# Fitting a helical minibinder to an ArsR family regulator

How does a small protein grip a surface where oily side chains are mixed with amides and acids? It has to cover the hydrocarbon without cutting polar groups off from water or a partner. That is the problem posed by a largely helical site on our target, an ArsR family transcriptional regulator from Lactobacillaceae.

Here is the target: MSDYTTLQKNLSDVSGFLIALGDEKRQAIIIRLLEDVGCAGLQVPQLMAATQLSRPAVSHHLKVLRDAKIVDYRREGTKNFYYLTHVTSEIAKLQAFLTEAQEIMERGTLK

And here is our 84-residue starting binder: SSEANMLFGVVLGLALIAENMGKISRKEARRIVKKAKKAAEKGDLDTLFDIAKDILKVILPDEEYEPMAEIVEQAREEARRRNQ

Predicted starting complex, target first:
């Protein structure tokens, strides 16, 4: 494969995705967003109530999820409504994700 | 448990991928993730591995699924050995 830059970007994207999903507080945010049946989006106070996290903690976790392209928001006036985005899935990214997931499952307890 | 949390993260990632590919609906993803979260809370790694294989079967063609399923089973056996 002669496109080293594209491969490097794909591996970096998958690593960020796995890191974002490894935190229990971020998992709770994602679970709550999955429960948003109408997909209207949720505001920070709703996520604070659902996760028992402070506003700065929720805002921090949302930034991590946005950087990983798992979550985005739309602005209506002064309000931001957060929702799950479409994660780009390609065969190479899926294979890299599965490879890293296998290593995590095999190395779950190092020391 | 640390293993259960890590495996739940993997299952959550697989569910998000499957939903993004249009292979499962948002409602189905929600149901799968809820089941996986309950399993993780109980430390029930076997159920988490089962769910991972179920999602992989939906995502992958049969030729790609079978080798991946073997990898998942090897990981399950490793986890069982660590928890003896």
């Amino acid at each position: 494969m002669s496109d080293y830059t594209t491969l490097q970007k794909n591996l970096s994207d998958v690593s960020g995705f796995l890191i974002a999903l490894g935190d229990e507080k971020r998992q709770a945010i994602i679970i709550r967003l999955l429960e948003d049946v109408g997909c209207a989006g949720l505001q920070v106070p709703q996520l604070m109530a659902a996760t028992q996290l402070s506003r700065p903690a929720v805002s921090h976790h949302l930034k991590v999820l946005r950087d990983a392209k798992i979550v985005d928001y739309r602005r209506e006036g002064t309000k931001n409504f957060y929702y799950l985005t479409h994660v780009t899935s390609e065969i190479a990214k899926l294979q890299a994700f599965l490879t890293e997931a296998q290593e995590i499952m095999e190395r779950g307890t190092l020391k | 448990s640390s293993e259960a949390n890590m495996l739940f993260g993997v299952v959550l990632g697989l569910a998000l991928i499957a939903e993004n590919m249009g292979k499962i609906s948002r409602k189905e993803a929600r149901r799968i993730v809820k089941k996986a979260k309950k399993a993780a809370e109980k430390g029930d790694l076997d159920t988490l591995f089962d769910i991972a294989k179920d999602i992989l079967k939906v995502i992958l063609p049969d030729e790609e699924y079978e080798p991946m399923a073997e990898i998942v089973e090897q990981a399950r056996e490793e986890a069982r050995r660590r928890n003896q």

However plausible they look, all the structures and binding effects here are computed, not measured.

At the outset, the binder's first helix touches target residues including F17, Q27, I30 and H86. Its second helix meets target I31, L34 and E35, and its third and fourth together cover target L98, Q102 and M105. Each mutant is made from, and compared with, the best binder so far, which we call the working design.

## L16A/K35S/I71F

If the binder takes on L16A/K35S/I71F, its engagement with the target is predicted to be severely impaired. In the working design, L16 rests against target I30 and I71 against target Q102, while K35 has no lasting partner. The mutant cannot be placed reliably. Alanine may leave a hollow, or phenylalanine may crowd its neighbours. We keep the starting design.

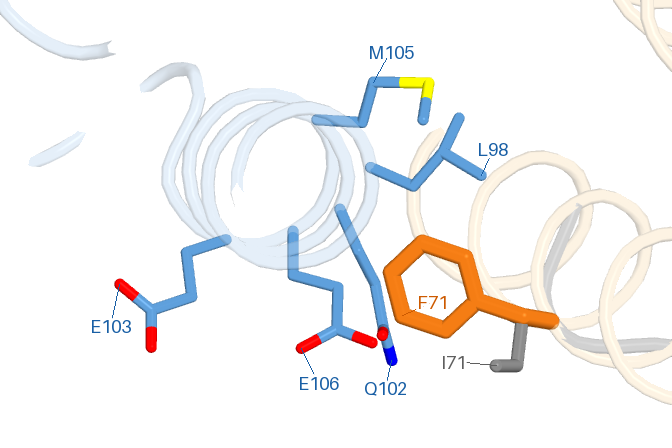
I71F, overlaid on the earlier design's pose near target Q102 and M105, with the old side chain gray, the new one orange and target residues blue. Only one of the repeated predictions is pictured each time, with dashes for its possible hydrogen bonds; the text goes by what most predictions agree on, which may be fewer bonds.

## S2Q/N20S

The S2Q/N20S change helps predicted binding. Position 2 makes no steady contact either way. Serine 20 gives up asparagine's hydrogen bond to target H86, yet still nestles against that residue and V87, bonding to the latter's backbone. Perhaps a shorter polar side chain fits this loop more easily. We carry both mutations forward.

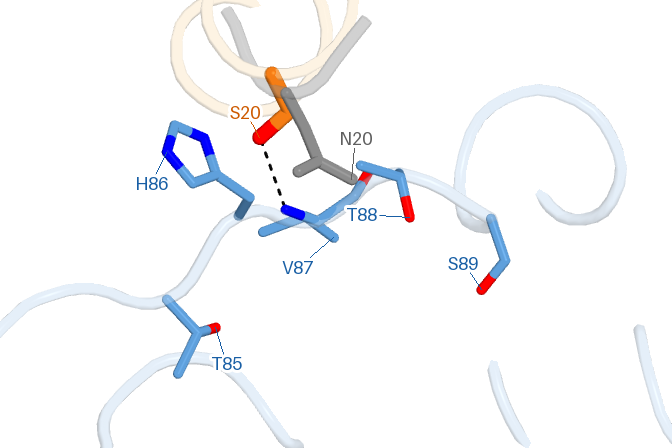
N20S beside target H86, V87 and T88.

## N5Y/F8Q/I17T/E78I

Modelled binding under N5Y/F8Q/I17T/E78I is greatly impaired. Beforehand, N5 hydrogen-bonds to target E24, F8 covers target Q27 and I31, and I17 meets target I91; E78 has no steady contact. Afterwards, no convincing complex forms. Making two hydrophobic contact residues polar is a plausible cause, though the tyrosine may contribute. We discard the set.

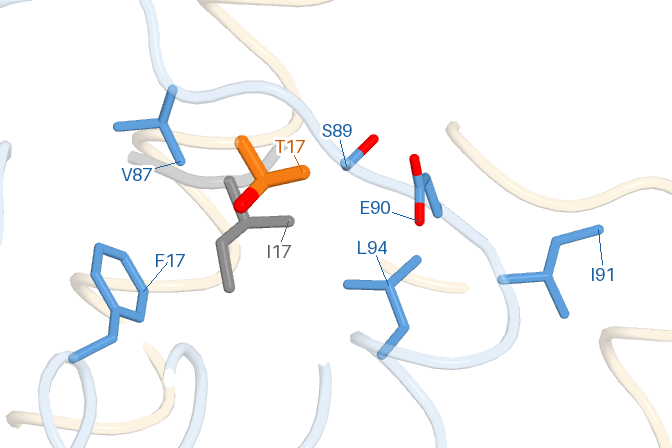
I17T among target F17, E90 and I91.

## R30L

With R30L, the binder is expected to hold the target more firmly. Arginine leans on target L34 and E35, leucine on E35 alone. Nearby, however, binder R26 and K27 now reach target V37, and binder K34 forms a salt bridge with target E35. Removing the arginine may free that acid to pair with the lysine. L30 stays.

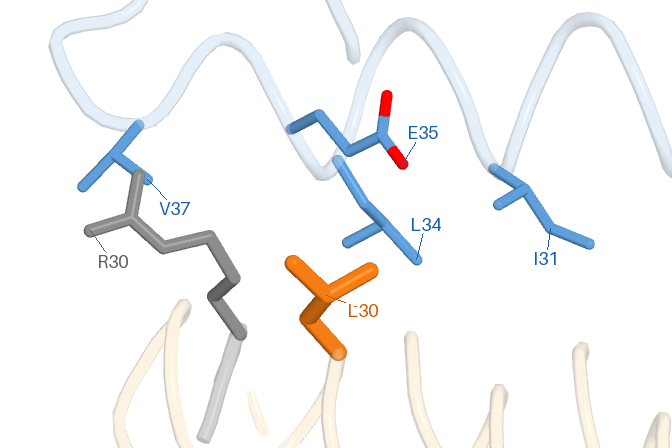
R30L near target L34, E35 and V37.

## N5V

Predicted affinity after N5V is improved. The asparagine, in the current complex, hydrogen-bonds to the backbone of target G22. Valine instead sits against target E24, while its own backbone bonds to target Q27. A compact nonpolar group apparently seats this end of the helix well, leaving the hydrogen bonding to the main chain. We adopt V5.

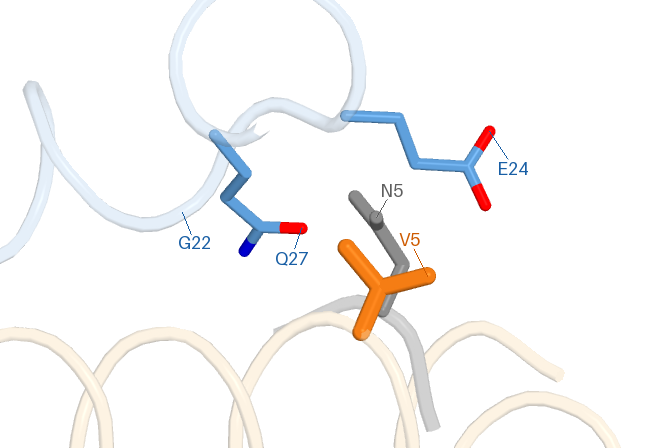
N5V with target G22, E24 and Q27.

## P67V

Built from the working design, the P67V mutant is predicted to bind about equally well. Proline only grazes target Q102, whereas valine contacts both Q102 and M105. The binder shifts, bringing its L60 onto target L98 but taking its I71 off target Q102. These changes may cancel, and we stay with the working design.

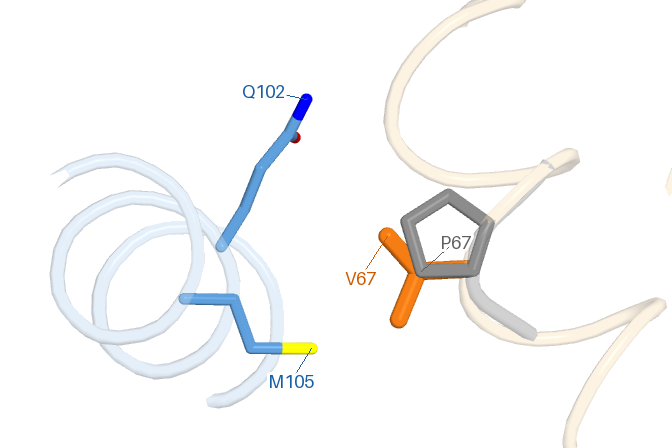
P67V near target Q102 and M105, with the old binder overlaid on the new pose.

## E19M/E64L/M68A/E70R

If the binder takes on E19M/E64L/M68A/E70R, we expect enhanced engagement. Glutamates with little or no contact give way to M19 on target L34, L64 on target Q95 and L98, and R70 on target M105. Position 68 still reaches target L98 as alanine.

Binder I17, I59 and L60 also gain target E90, I91 and L98 respectively, although I71 leaves target Q102. Broader hydrophobic coverage is a reasonable explanation, but no single mutation can claim the credit. All four go forward.

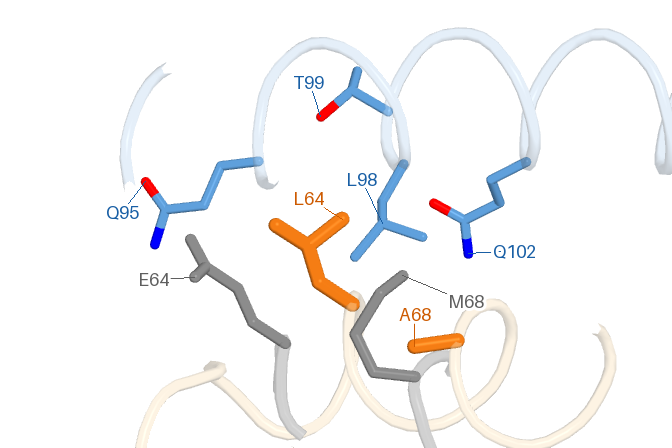
E64L and M68A by target Q95 and L98.

## V5E/G13A/L16A/S20M

The V5E/G13A/L16A/S20M change badly hurts predicted binding. In the working design, V5 lies on target E24, G13 skims target F17 and L21, L16 meets target I30, and S20 bonds to target V87. The mutant has no dependable docking arrangement. Charge repulsion at 5, crowding at 13 or 20, and a cavity at 16 are all candidates. We keep none.

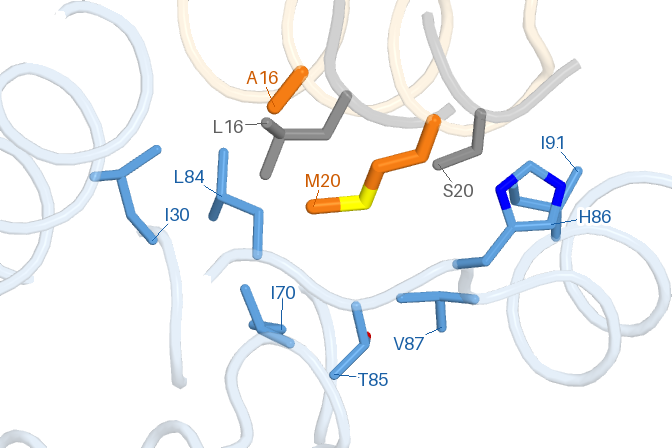
S20M and L16A with target I30, H86 and V87.

## K34Y/R70I

Computed binding under K34Y/R70I is roughly preserved. Tyrosine replaces the salt bridge to target E35 with a hydrogen bond and packing, which may be a fair exchange. Isoleucine 70 loses target M105, and binder L16 takes over from V33 in touching target L34. With no clear gain, the working design stands.

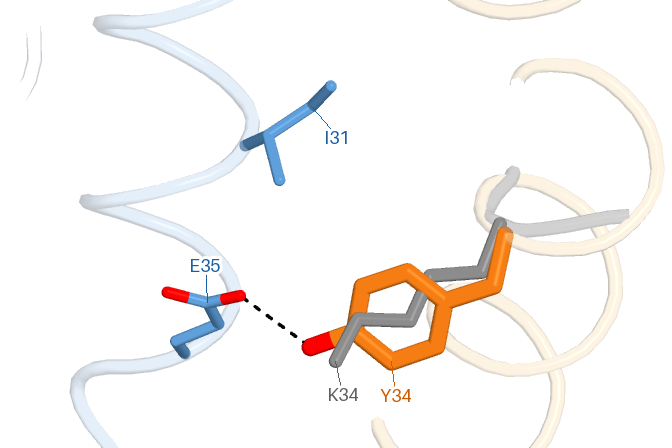
K34Y beside target I31 and E35.

## F8L

With F8L, the binder is predicted to hold the target about as firmly. Leucine keeps target Q27 but no longer reaches I31, while binder V5 picks up target D23. The aromatic ring thus seems dispensable when another sizeable hydrophobic group replaces it. We retain F8.

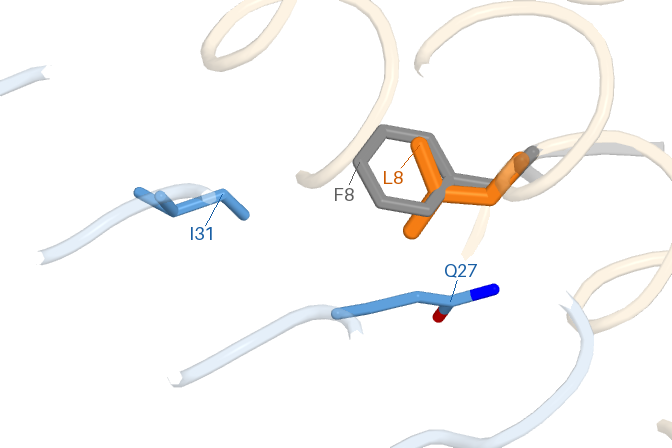
F8L next to target Q27 and I31.

## S20E/L56I

Modelled affinity after S20E/L56I is reduced. Glutamate gains a hydrogen bond to target H86 but loses serine's bond to the target V87 backbone. Position 56 gives up a faint touch on target L94. Binder V5 gains target D23, while I17 and V33 lose target E90 and L34 respectively. The loop may prefer a short hydrogen-bond donor to a longer acid. Neither mutation stays.

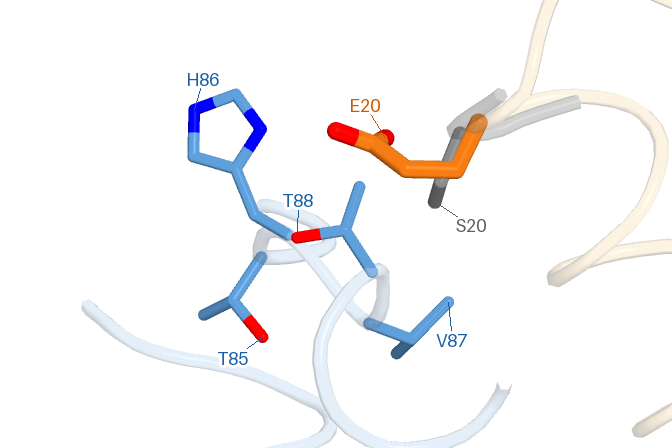
S20E at target H86, V87 and T88.

## I17Y/S20Q/L30I/R70Y

The I17Y/S20Q/L30I/R70Y mutant is predicted to be a weaker binder than its parent. Tyrosine 17 keeps target F17, E90 and I91 and adds a bond to the E90 backbone. Glutamine 20 bonds to the backbone of target T85 and abandons V87. Binder position 30 moves from target E35 to L34, while 70 stays on target M105. Losing V87 may outweigh the new bonds, though we cannot isolate that effect. We set this mutant aside.

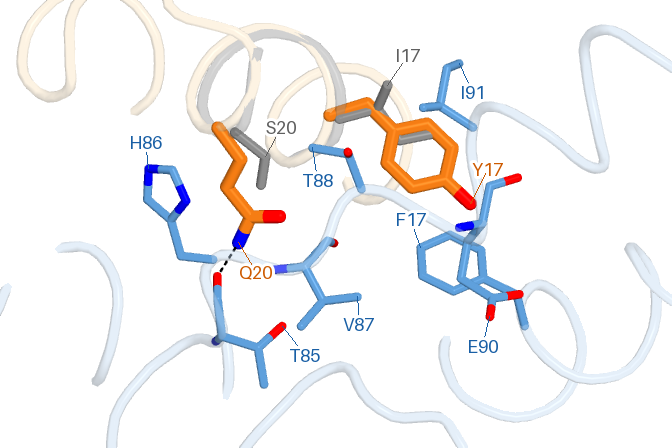
I17Y and S20Q with target F17, T85, V87 and E90.

## A39L/D62P/P67V

If the binder takes on A39L/D62P/P67V, its modelled engagement is enhanced. Positions 39 and 62 have no steady target contact before or after, and 67 stays on target Q102. Binder L60 gains target L94, but the contacts explain little. Since P67V alone is about neutral in an earlier background, the other mutations may help by shaping the binder itself. We carry all three forward.

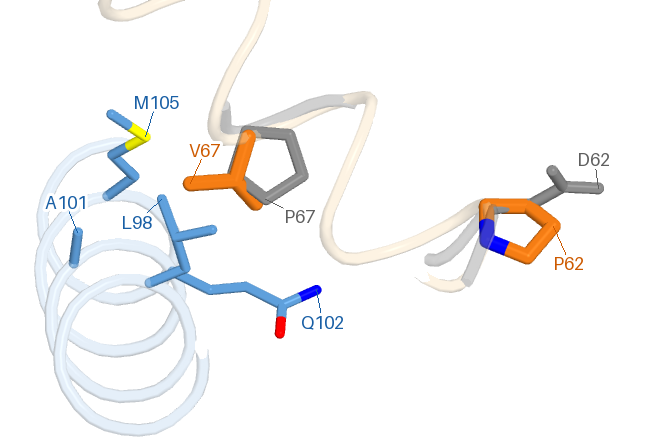
P67V and D62P, shown with target L98, Q102 and M105.

## L12Y/L16E/L60H

The L12Y/L16E/L60H change sharply hurts computed binding. Before it, L12 covers target Q27 and I30, L16 also meets I30, and L60 covers target L94 and L98. After it, there is no trustworthy placement. Burying polar groups, especially an acid, against those hydrocarbons probably costs too much. The leucines remain.

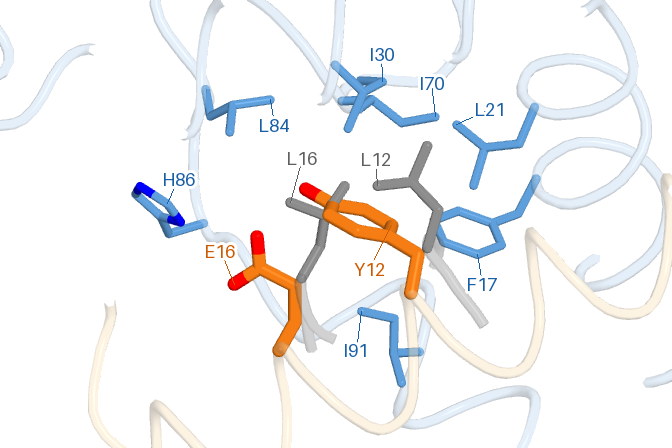
L12Y and L16E near target F17, L21 and I30.

## V5N/M6L/M19Y/L30R

Predicted binding under V5N/M6L/M19Y/L30R is impaired. Asparagine adds hydrogen bonds to target G22 and Q27, but position 6 leaves G22, and position 19 trades target L34 for a brush with H86. Arginine 30 keeps leucine's partners, while binder K34 loses its packing on target E35 and R26 gains target C39. Reversing two individually favourable mutations plausibly contributes, despite the extra bonds. We leave the working design alone.

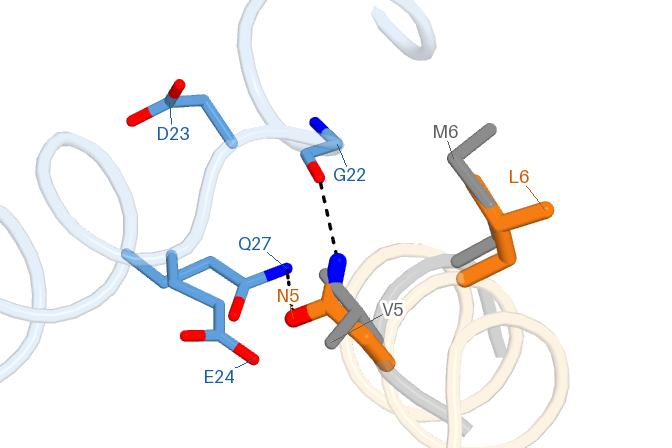
V5N and M6L beside target G22, E24 and Q27.

## G9S/V10L/K34S/L56K

With G9S/V10L/K34S/L56K, the binder is expected to hold the target far less firmly. Where glycine makes only light contact, serine 9 bonds to target Q27 and the L21 backbone. Yet the binder shifts, position 34 loses its salt bridge to target E35, and positions 10 and 56 lose their faint contacts. Binder V5's bond to target Q27 disappears, along with packing on target E90 and L94. The serine may pry the helix out of place, though the other mutations could be responsible. We reject the set.

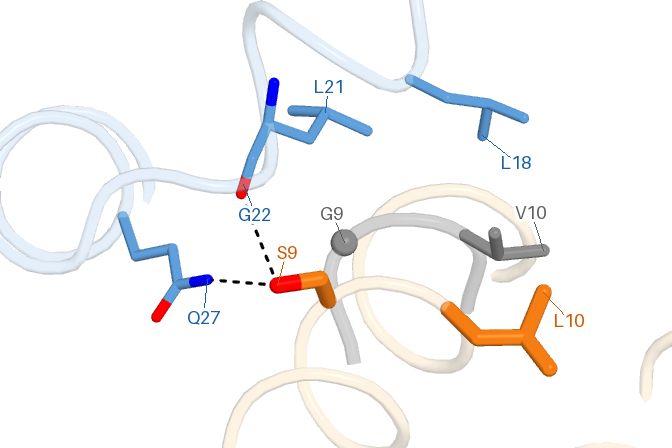
G9S and V10L with target L18, L21 and Q27.

## G13V/M21V/L64T/R70V

Computed affinity after G13V/M21V/L64T/R70V is greatly reduced. Valine 13 presses on target F17, L18 and L21, which glycine merely skims, and binder I17 loses target F17. Position 21 adds target T88, 64 loses target Q95, and 70 still just grazes target M105. Added bulk at 13 may wedge the helices apart, which also fits the mutant containing G13A. Nothing is carried forward.

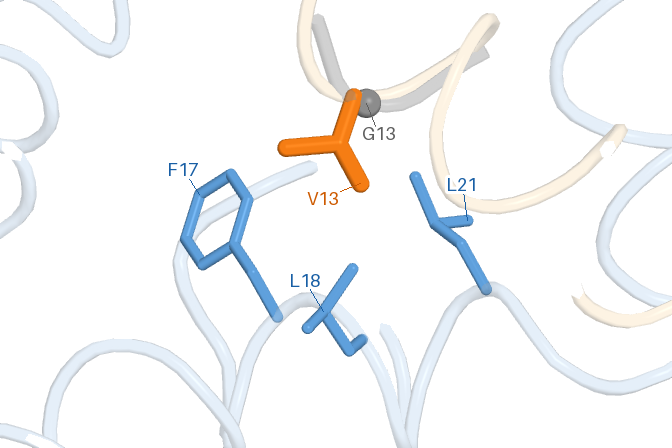
G13V facing target F17, L18 and L21.

## I59A/V67S

Made from the working design, I59A/V67S is predicted to be the weaker binder. Alanine 59 no longer reaches target I91. Serine 67 keeps valine's contact with target Q102, but binder L60 loses target L94. Thinner hydrophobic coverage is the likely cost, so we keep I59 and V67.

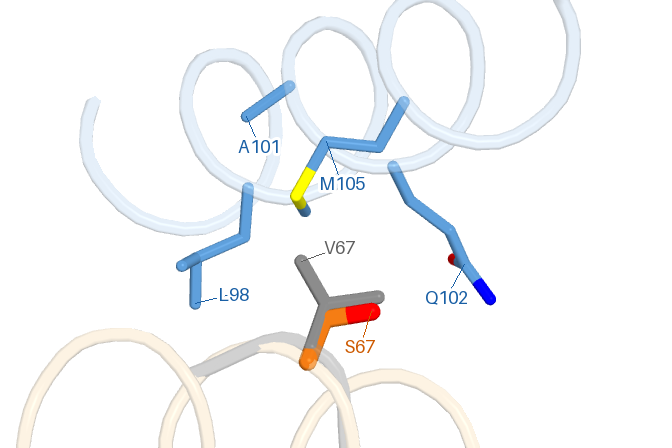
V67S near target L98, Q102 and M105.

## What this target wants

Our best design is the one reached with A39L/D62P/P67V, and it is predicted to bind far better than the start. Altogether it carries S2Q/N5V/E19M/N20S/R30L/A39L/D62P/E64L/P67V/M68A/E70R.

Here is its sequence: SQEAVMLFGVVLGLALIAMSMGKISRKEALRIVKKAKKLAEKGDLDTLFDIAKDILKVILPPELYEVAARIVEQAREEARRRNQ

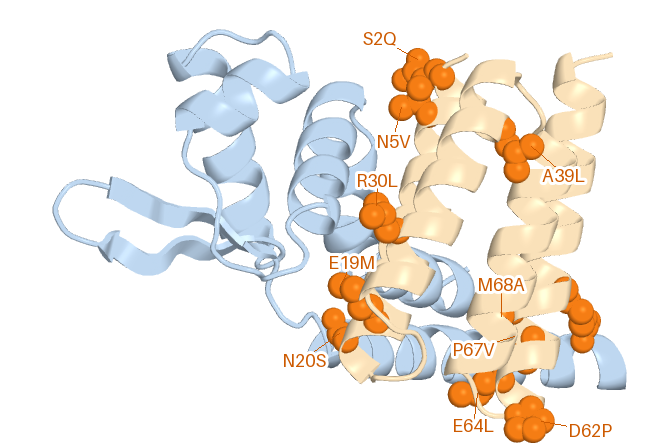
The final complex, with the target pale blue, the binder pale orange and side chains that differ from the start as orange spheres.

The predictions favour a hydrophobic face on the binder's first helix: valine at 5 against target E24, phenylalanine or leucine at 8 against target Q27, leucines at 12 and 16 over target I30, and isoleucine at 17 by target F17 and I91. They favour extending that coverage with M19 and L30 around target L34, and with I59, L60 and L64 along target I91, L94 and L98. Polar groups fit in particular places: a small serine at 20 for the backbone of target V87, and lysine, or apparently tyrosine, at 34 for target E35.

The warnings are less certain, because they come from combined mutations. The predictions argue against enlarging binder glycines 9 and 13, lengthening the side chain at 20, shrinking L16 or I59, and putting polar groups in the middle of the hydrophobic face. On this target they favour a close nonpolar fit over extra hydrogen bonds that disturb it.